User: The target is the urease accessory protein UreE from Gammaproteobacteria.

Target sequence: MKEFIHKIPVSNAIDATITLTLEQRVKSRLKAQLDNGEDVGIFMQRGGVLEHGDLIETEDNFVVKVVAATELLSSIYTTDPLLLARTCYHLGNRHVELQITQNSIHYRHDHVLDEMVQSFGLDVISEQLPFCPEKGAYTSHSGHHEH

Starting binder: GAEQEAADAVEDEKIMAEFEKEAREMTPEEREELAEELRVEARAVFAQIQKAKPGSKRHRRLERLHKLIARQINLLFRINAEEAQ

Modelled complex:
Amino acid sequence: MKEFIHKIPVSNAIDATITLTLEQRVKSRLKAQLDNGEDVGIFMQRGGVLEHGDLIETEDNFVVKVVAATELLSSIYTTDPLLLARTCYHLGNRHVELQITQNSIHYRHDHVLDEMVQSFGLDVISEQLPFCPEKGAYTSHSGHHEH
Amino acid sequence: GAEQEAADAVEDEKIMAEFEKEAREMTPEEREELAEELRVEARAVFAQIQKAKPGSKRHRRLERLHKLIARQINLLFRINAEEAQ
């Protein structure tokens, strides 16, 4: 069984892809299937997160690209930057994981949160999208080092 | 103005009531297919909102339409969730 321990920054070739939900991508140890059906093991350092587009490699240089699976999200679209910012503030106070763009906010579907957001005068749409939330404020790019 | 906004709200509630009546007669698969078509329309409408002049009649009409479509999508989702129990 192939085992993946390390991310790599670049590769000239990608041998396979693996499609993972956010819940799977945050695990330090994961048994999963490549998109071609092959069973593999992924063994990330604790606190490591696999992101959409990340490359992982076996010891013998088999390269896999991580693809974020679609998940049921609540999506908000607005051209009002102050309203977008205030909505992110209120959702952040509730420790909600958010994907944020210039004109949108996305979170895992939750009808209670939807009602709160709708009370701000925003439209909320339930849809299947890849979920790539903002990293937490205390997340270090260097992460935990194990020498 | 306020008179136009009140008239629009009445019309929108009529549209939603008729939409709900029709939606409840659909199968879960038909509702999901319609919801996906409406998501495509919502994205197209939002793209037009981004191009419209803020404060214009066209901008307000597009925002009203986007809200109506969002309500329709959410209604279809809720009906399917209720029936899955």
């Amino acid at each position: 069984m192939k085992e993946f321990i390390h991310k790599i920054p670049v590769s000239n070739a990608i041998d396979a892809t693996i499609t993972l939900t956010l819940e799977q991508r945050v695990k330090s140890r994961l048994k999963a299937q490549l998109d071609n059906g092959e069973d593999v093991g992924i063994f990330m350092q604790r606190g490591g997160v696999l992101e959409h587009g990340d490359l992982i490699e076996t010891e013998d240089n088999f390269v896999v690209k991580v693809v974020a699976a679609t998940e049921l999200l609540s999506s908000i679209y607005t051209t009002d930057p102050l309203l977008l910012a205030r909505t992110c503030y209120h959702l952040g106070n509730r420790h909600v994981e958010l994907q944020i763009t210039q004109n949108s906010i996305h979170y895992r579907h939750d009808h209670v949160l939807d009602e709160m957001v709708q009370s701000f005068g925003l439209d909320v749409i339930s849809e299947q999208l890849p979920f790539c939330p903002e990293k937490g404020a205390y997340t270090s790019h260097s992460g935990h080092h194990e020498h | 103005g306020a008179e136009q906004e009140a008239a629009d709200a009445v019309e929108d509630e009529k549209i939603m009531a008729e939409f709900e009546k029709e939606a409840r007669e659909m199968t879960p698969e038909e509702r999901e297919e319609l919801a996906e078509e409406l998501r495509v329309e919502a994205r197209a409408v939002f793209a037009q909102i981004q191009k419209a002049k803020p404060g214009s009649k066209r901008h307000r009409r597009l925002e009203r339409l986007h809200k109506l479509i969002a309500r329709q999508i959410n209604l279809l989702f809720r009906i399917n969730a209720e029936e899955a129990q």

All structures and binding outcomes discussed here are computed, not measured. What does Arg39Asn do in the binder's second helix?

Advisor: The variant is predicted to bind more weakly. Arg39 hydrogen-bonds to the backbone of target Ser126 and rests against target Glu127. Asparagine keeps only the Glu127 contact, probably because it is too short to reach that backbone. Elsewhere, binder Lys67 loses its backbone hydrogen bond to target Asp123, and binder Phe77 leaves target His109.

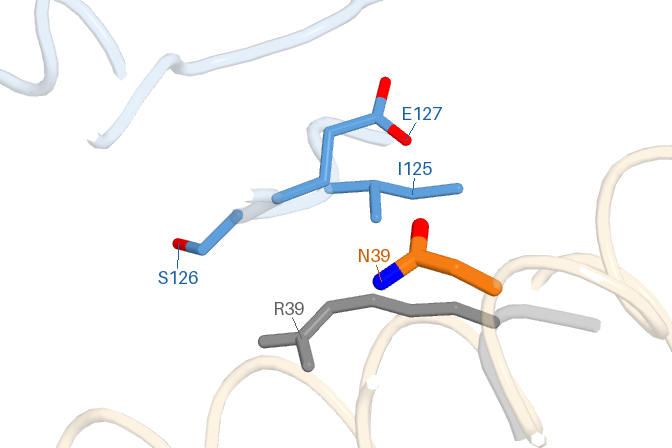
Arg39Asn beside target Ile125, Ser126 and Glu127, with the old side chain gray, the new one orange and target residues blue. The close-ups each come from a single predicted structure, whose polar contacts are dashed; a bond that most other predictions lack is treated as absent in the text.

User: What about Ala70Tyr, in the third helix?

Advisor: This is expected to be a much weaker binder, with no reliable placement on the target. Ala70 sits against target Asp123 and Ile125, where a large ring may have no room.

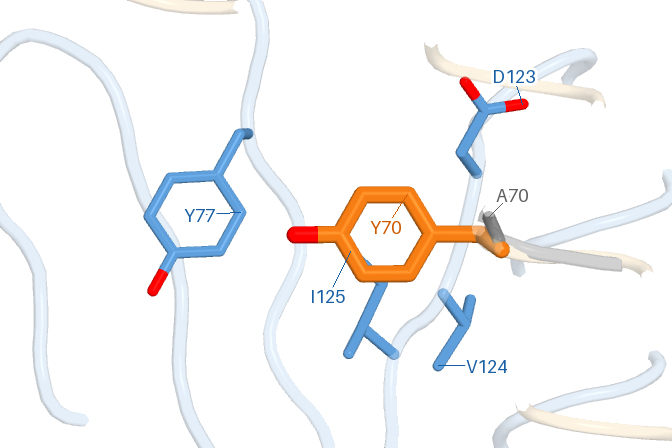
Ala70Tyr overlaid on the parent's pose, near target Asp123 and Ile125.

User: And Asn74Glu, a turn further along?

Advisor: It is predicted to bind much more weakly. Asn74 hydrogen-bonds to the backbone of target Val124, whereas glutamate makes no lasting contact. Binder Lys67 also loses its backbone bond to target Asp123. An amide can donate a hydrogen bond and a carboxylate cannot, which may explain the loss.

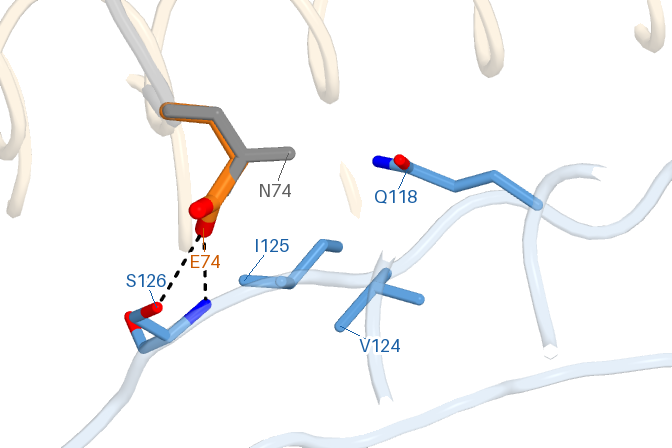
Asn74Glu near target Gln118, Val124 and Ile125.

User: The next step is His66Asp/Asn74Ile, both in the third helix. How does it fare?

Advisor: A much weaker binder is expected, and its position is uncertain. In the parent sequence, His66 hydrogen-bonds to target Asp123, which an aspartate could repel. Isoleucine's side chain cannot replace the bond from Asn74 to target Val124. Either substitution could be responsible.

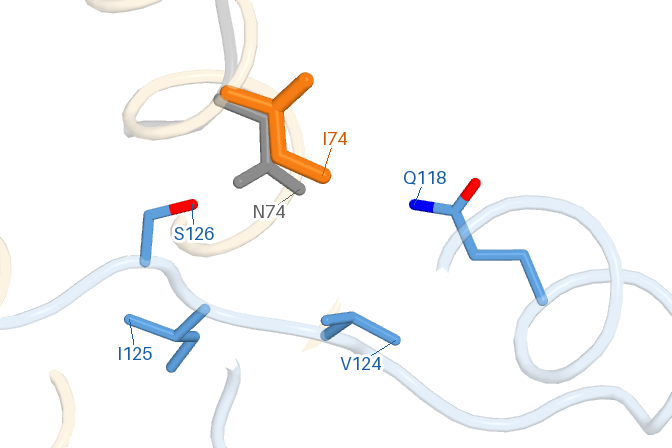
Asn74Ile overlaid on the parent's pose, near target Val124 and Ile125.

User: What happens with Lys67Asn in that helix?

Advisor: The variant is predicted to bind far more weakly, without a dependable pose. Lys67 lies against target Asp123, forming a salt bridge and a backbone hydrogen bond. Asparagine, short and neutral, may engage that carboxylate poorly.

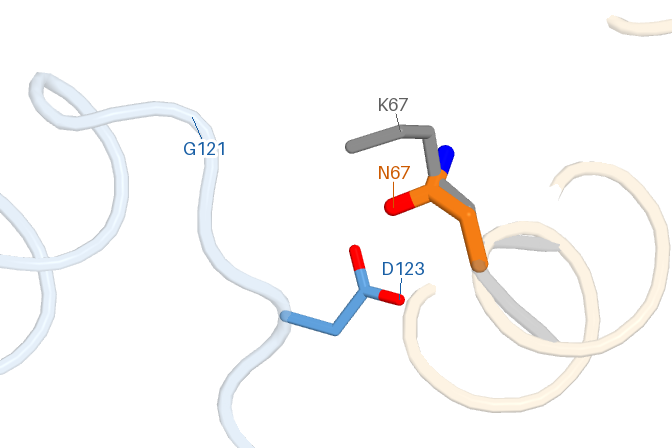
Lys67Asn overlaid on the parent's pose, near target Gly121 and Asp123.

User: How about Phe46Leu/Phe77Arg, in the second and third helices respectively?

Advisor: The pair is expected to make a much weaker binder, with no trustworthy docking. Phe46 nestles against target Tyr77, Thr78, Thr79 and Asn103, while binder Phe77 covers target Leu72 and His109. Leucine offers less surface and arginine brings charge beside a hydrophobic side chain, but their effects cannot be separated.

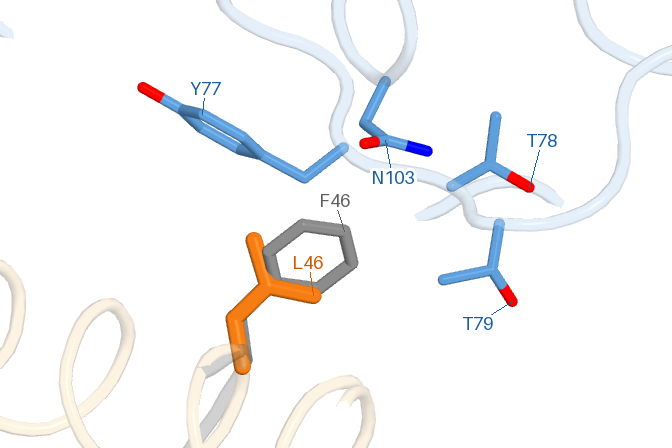
Phe46Leu overlaid on the parent's pose, near target Tyr77, Thr78, Thr79 and Asn103.

User: Back at position 67, what does Lys67Met do?

Advisor: It is predicted to bind much more weakly, and the model cannot place it reliably. Methionine has roughly lysine's shape but no charge or side-chain hydrogen-bond donor, so length alone seems insufficient beside target Asp123.

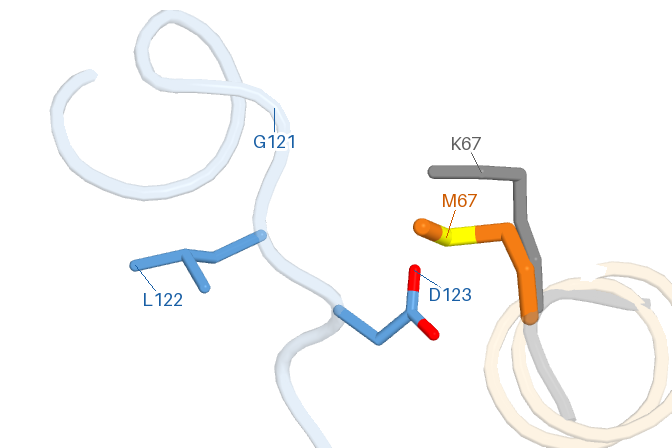
Lys67Met overlaid on the parent's pose, near target Gly121, Leu122 and Asp123.

User: What comes of Ala42Tyr/Gln50Thr, both in the second helix?

Advisor: This is expected to be a stronger binder, and it becomes the parent sequence. Ala42 only grazes target Ile125, whereas tyrosine lies against both Ile125 and target Tyr77. Gln50 hydrogen-bonds to target Asn103, while threonine merely brushes it and target Thr79.

Binder His66 and the Lys67 backbone also lose their hydrogen bonds to target Asp123, and binder Ala70 leaves Ile125. The added aromatic packing plausibly outweighs these losses, though this step does not isolate either substitution.

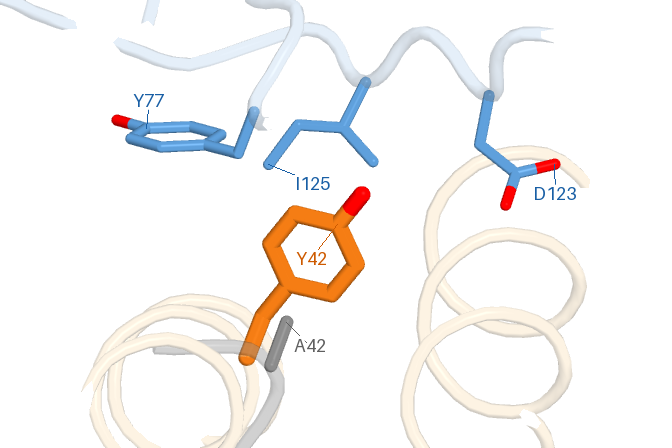
Ala42Tyr beside target Tyr77, Asp123 and Ile125.

User: On that parent sequence, what does Phe46Tyr do?

Advisor: The variant is predicted to bind far more weakly, and its pose is doubtful. Only a hydroxyl is added, suggesting that the site formed by target Tyr77, Thr78, Thr79 and Asn103 is selective about size or polarity.

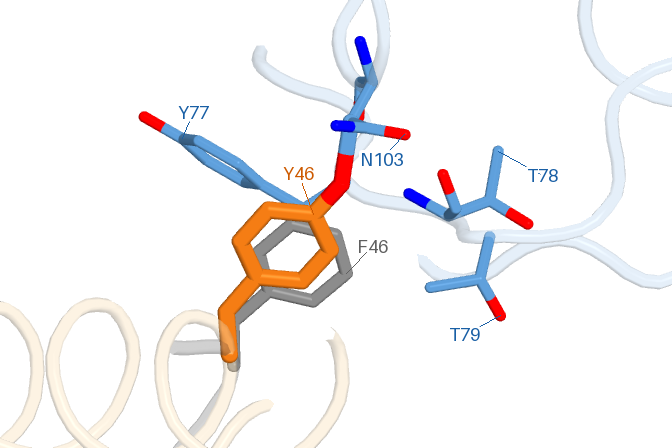
Phe46Tyr near target Tyr77, Thr78, Thr79 and Asn103.

User: And Arg39Lys/Tyr42Asn?

Advisor: A much weaker binder is expected, with no settled pose. Lysine keeps the charge but may not reproduce arginine's bond to the backbone of target Ser126. Asparagine removes the ring lying on target Tyr77 and Ile125. How much each matters is unresolved.

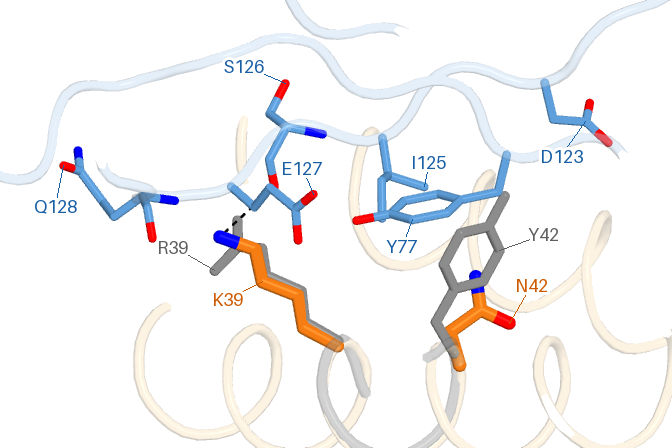
Arg39Lys/Tyr42Asn near target Tyr77, Ile125, Ser126 and Glu127.

User: What is the effect of Phe46Gly?

Advisor: It is predicted to bind much more weakly, with uncertain placement. Glycine leaves no side chain to meet target Tyr77 and the adjoining loops, and it may also loosen the helix.

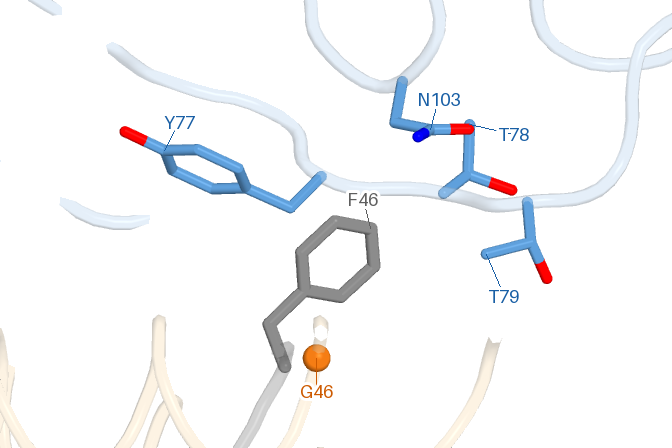
Phe46Gly near target Tyr77, Thr78, Thr79 and Asn103.

User: And Phe46Glu?

Advisor: This too is expected to be a far weaker binder, lacking a credible pose. Glutamate puts a charge where the phenyl ring meets uncharged target residues, and shielding it from water there is probably costly.

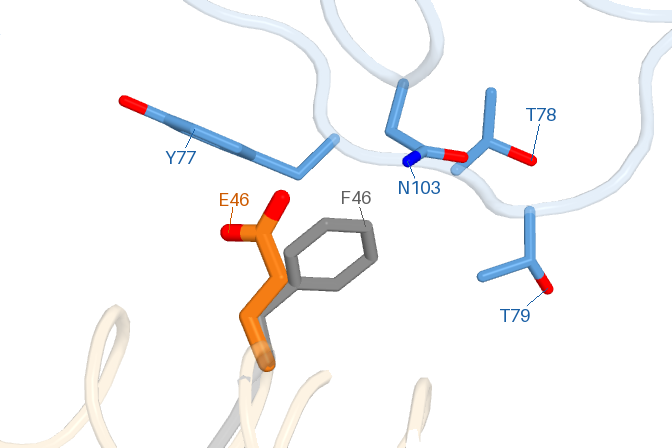
Phe46Glu overlaid on the parent's pose, near target Tyr77, Thr78, Thr79 and Asn103.

User: How does Phe46Met/His66Ile fare?

Advisor: The pair is predicted to bind much more weakly and cannot be positioned with confidence. Methionine is hydrophobic but lacks phenylalanine's flat face. His66 only skims target Tyr77 in this parent sequence, so position 46 is the likelier cause, although isoleucine may contribute.

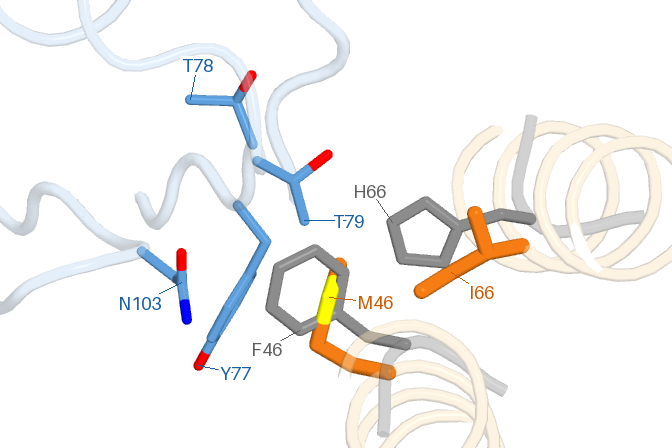
Phe46Met/His66Ile near target Tyr77, Thr78, Thr79 and Asn103.

User: What about Tyr42Met?

Advisor: It is expected to be a much weaker binder. Methionine still meets target Tyr77 and Ile125, just as tyrosine does, so the contacts do not explain the drop. A rigid ring may fit that surface better than a flexible chain.

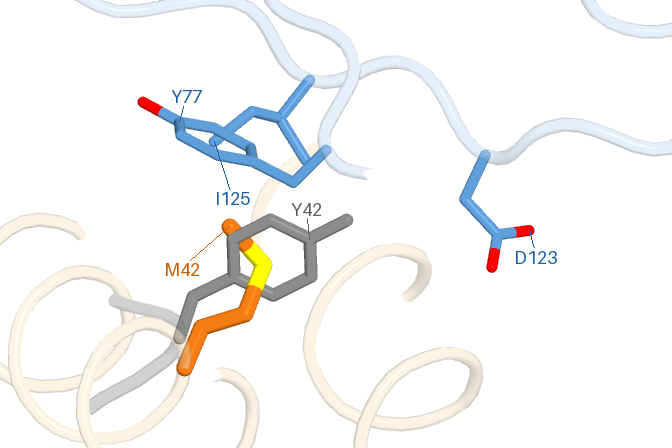
Tyr42Met beside target Tyr77, Asp123 and Ile125.

User: What does Lys67His do?

Advisor: The variant is predicted to bind more tightly and becomes the parent sequence. Lysine's salt bridge to target Asp123 gives way to a hydrogen bond and close packing with the same residue. A full positive charge therefore appears unnecessary. Histidine may combine reach and hydrogen bonding in a way that asparagine and methionine, tried on the earlier parent, do not.

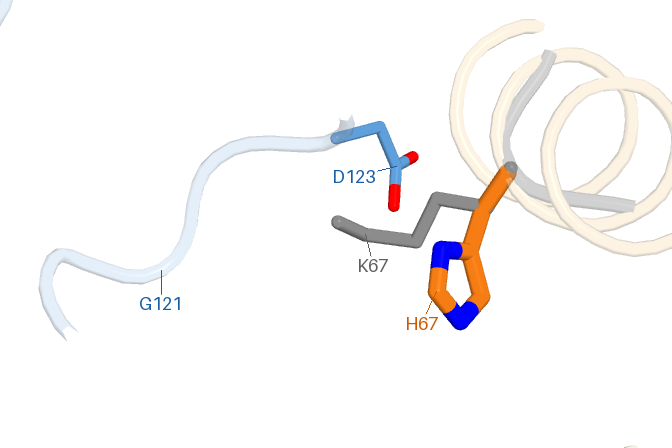
Lys67His beside target Gly121 and Asp123.

User: And Thr50Glu/Glu63Met, in the second and third helices?

Advisor: It is predicted to bind about as tightly, so the parent sequence stays. Glu50 gains a hydrogen bond to target Asn103, which threonine only brushes. Glu63 has a slight contact with target Thr79, and methionine has no persistent one. The effects may be small or may cancel.

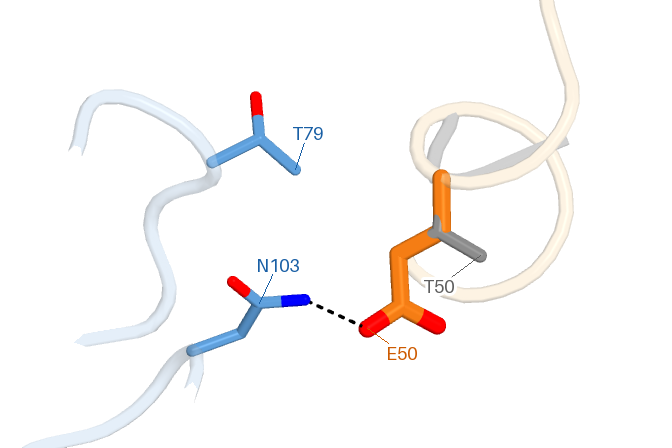
Thr50Glu beside target Thr79 and Asn103.

User: Which design is best overall?

Advisor: The one carrying Ala42Tyr/Gln50Thr/Lys67His. It is expected to be a much stronger binder than the starting design, and its interface is predicted with confidence.

Final binder: GAEQEAADAVEDEKIMAEFEKEAREMTPEEREELAEELRVEYRAVFAQITKAKPGSKRHRRLERLHHLIARQINLLFRINAEEAQ

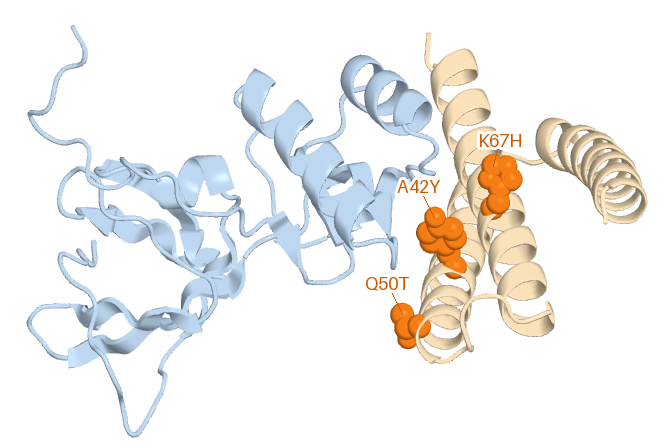
The final complex, with the target pale blue, the binder pale orange and side chains that differ from the start as orange spheres.

User: What does this target want from a binder?

Advisor: The predictions favor aromatic packing around target Tyr77: tyrosine at binder position 42, reaching target Ile125, and phenylalanine at 46, reaching target Thr78, Thr79 and Asn103.

They also favor polar partners along the target's stretch from Asp123 to Glu127. Binder His67 bonds to Asp123, while binder Asn74 and Arg39 bond to the backbones of Val124 and Ser126. Binder Arg43 forms a salt bridge with target Glu127, Ile73 rests on target Ile125, and Phe77 covers target Leu72, His109 and Ser126, though none of these three is varied alone. A hydrogen bond from position 50 seems dispensable.

The predictions argue against replacing Phe46, even with tyrosine, and against methionine at 42, a bulky ring in place of Ala70, glutamate at 74, asparagine at 39, and asparagine or methionine at 67.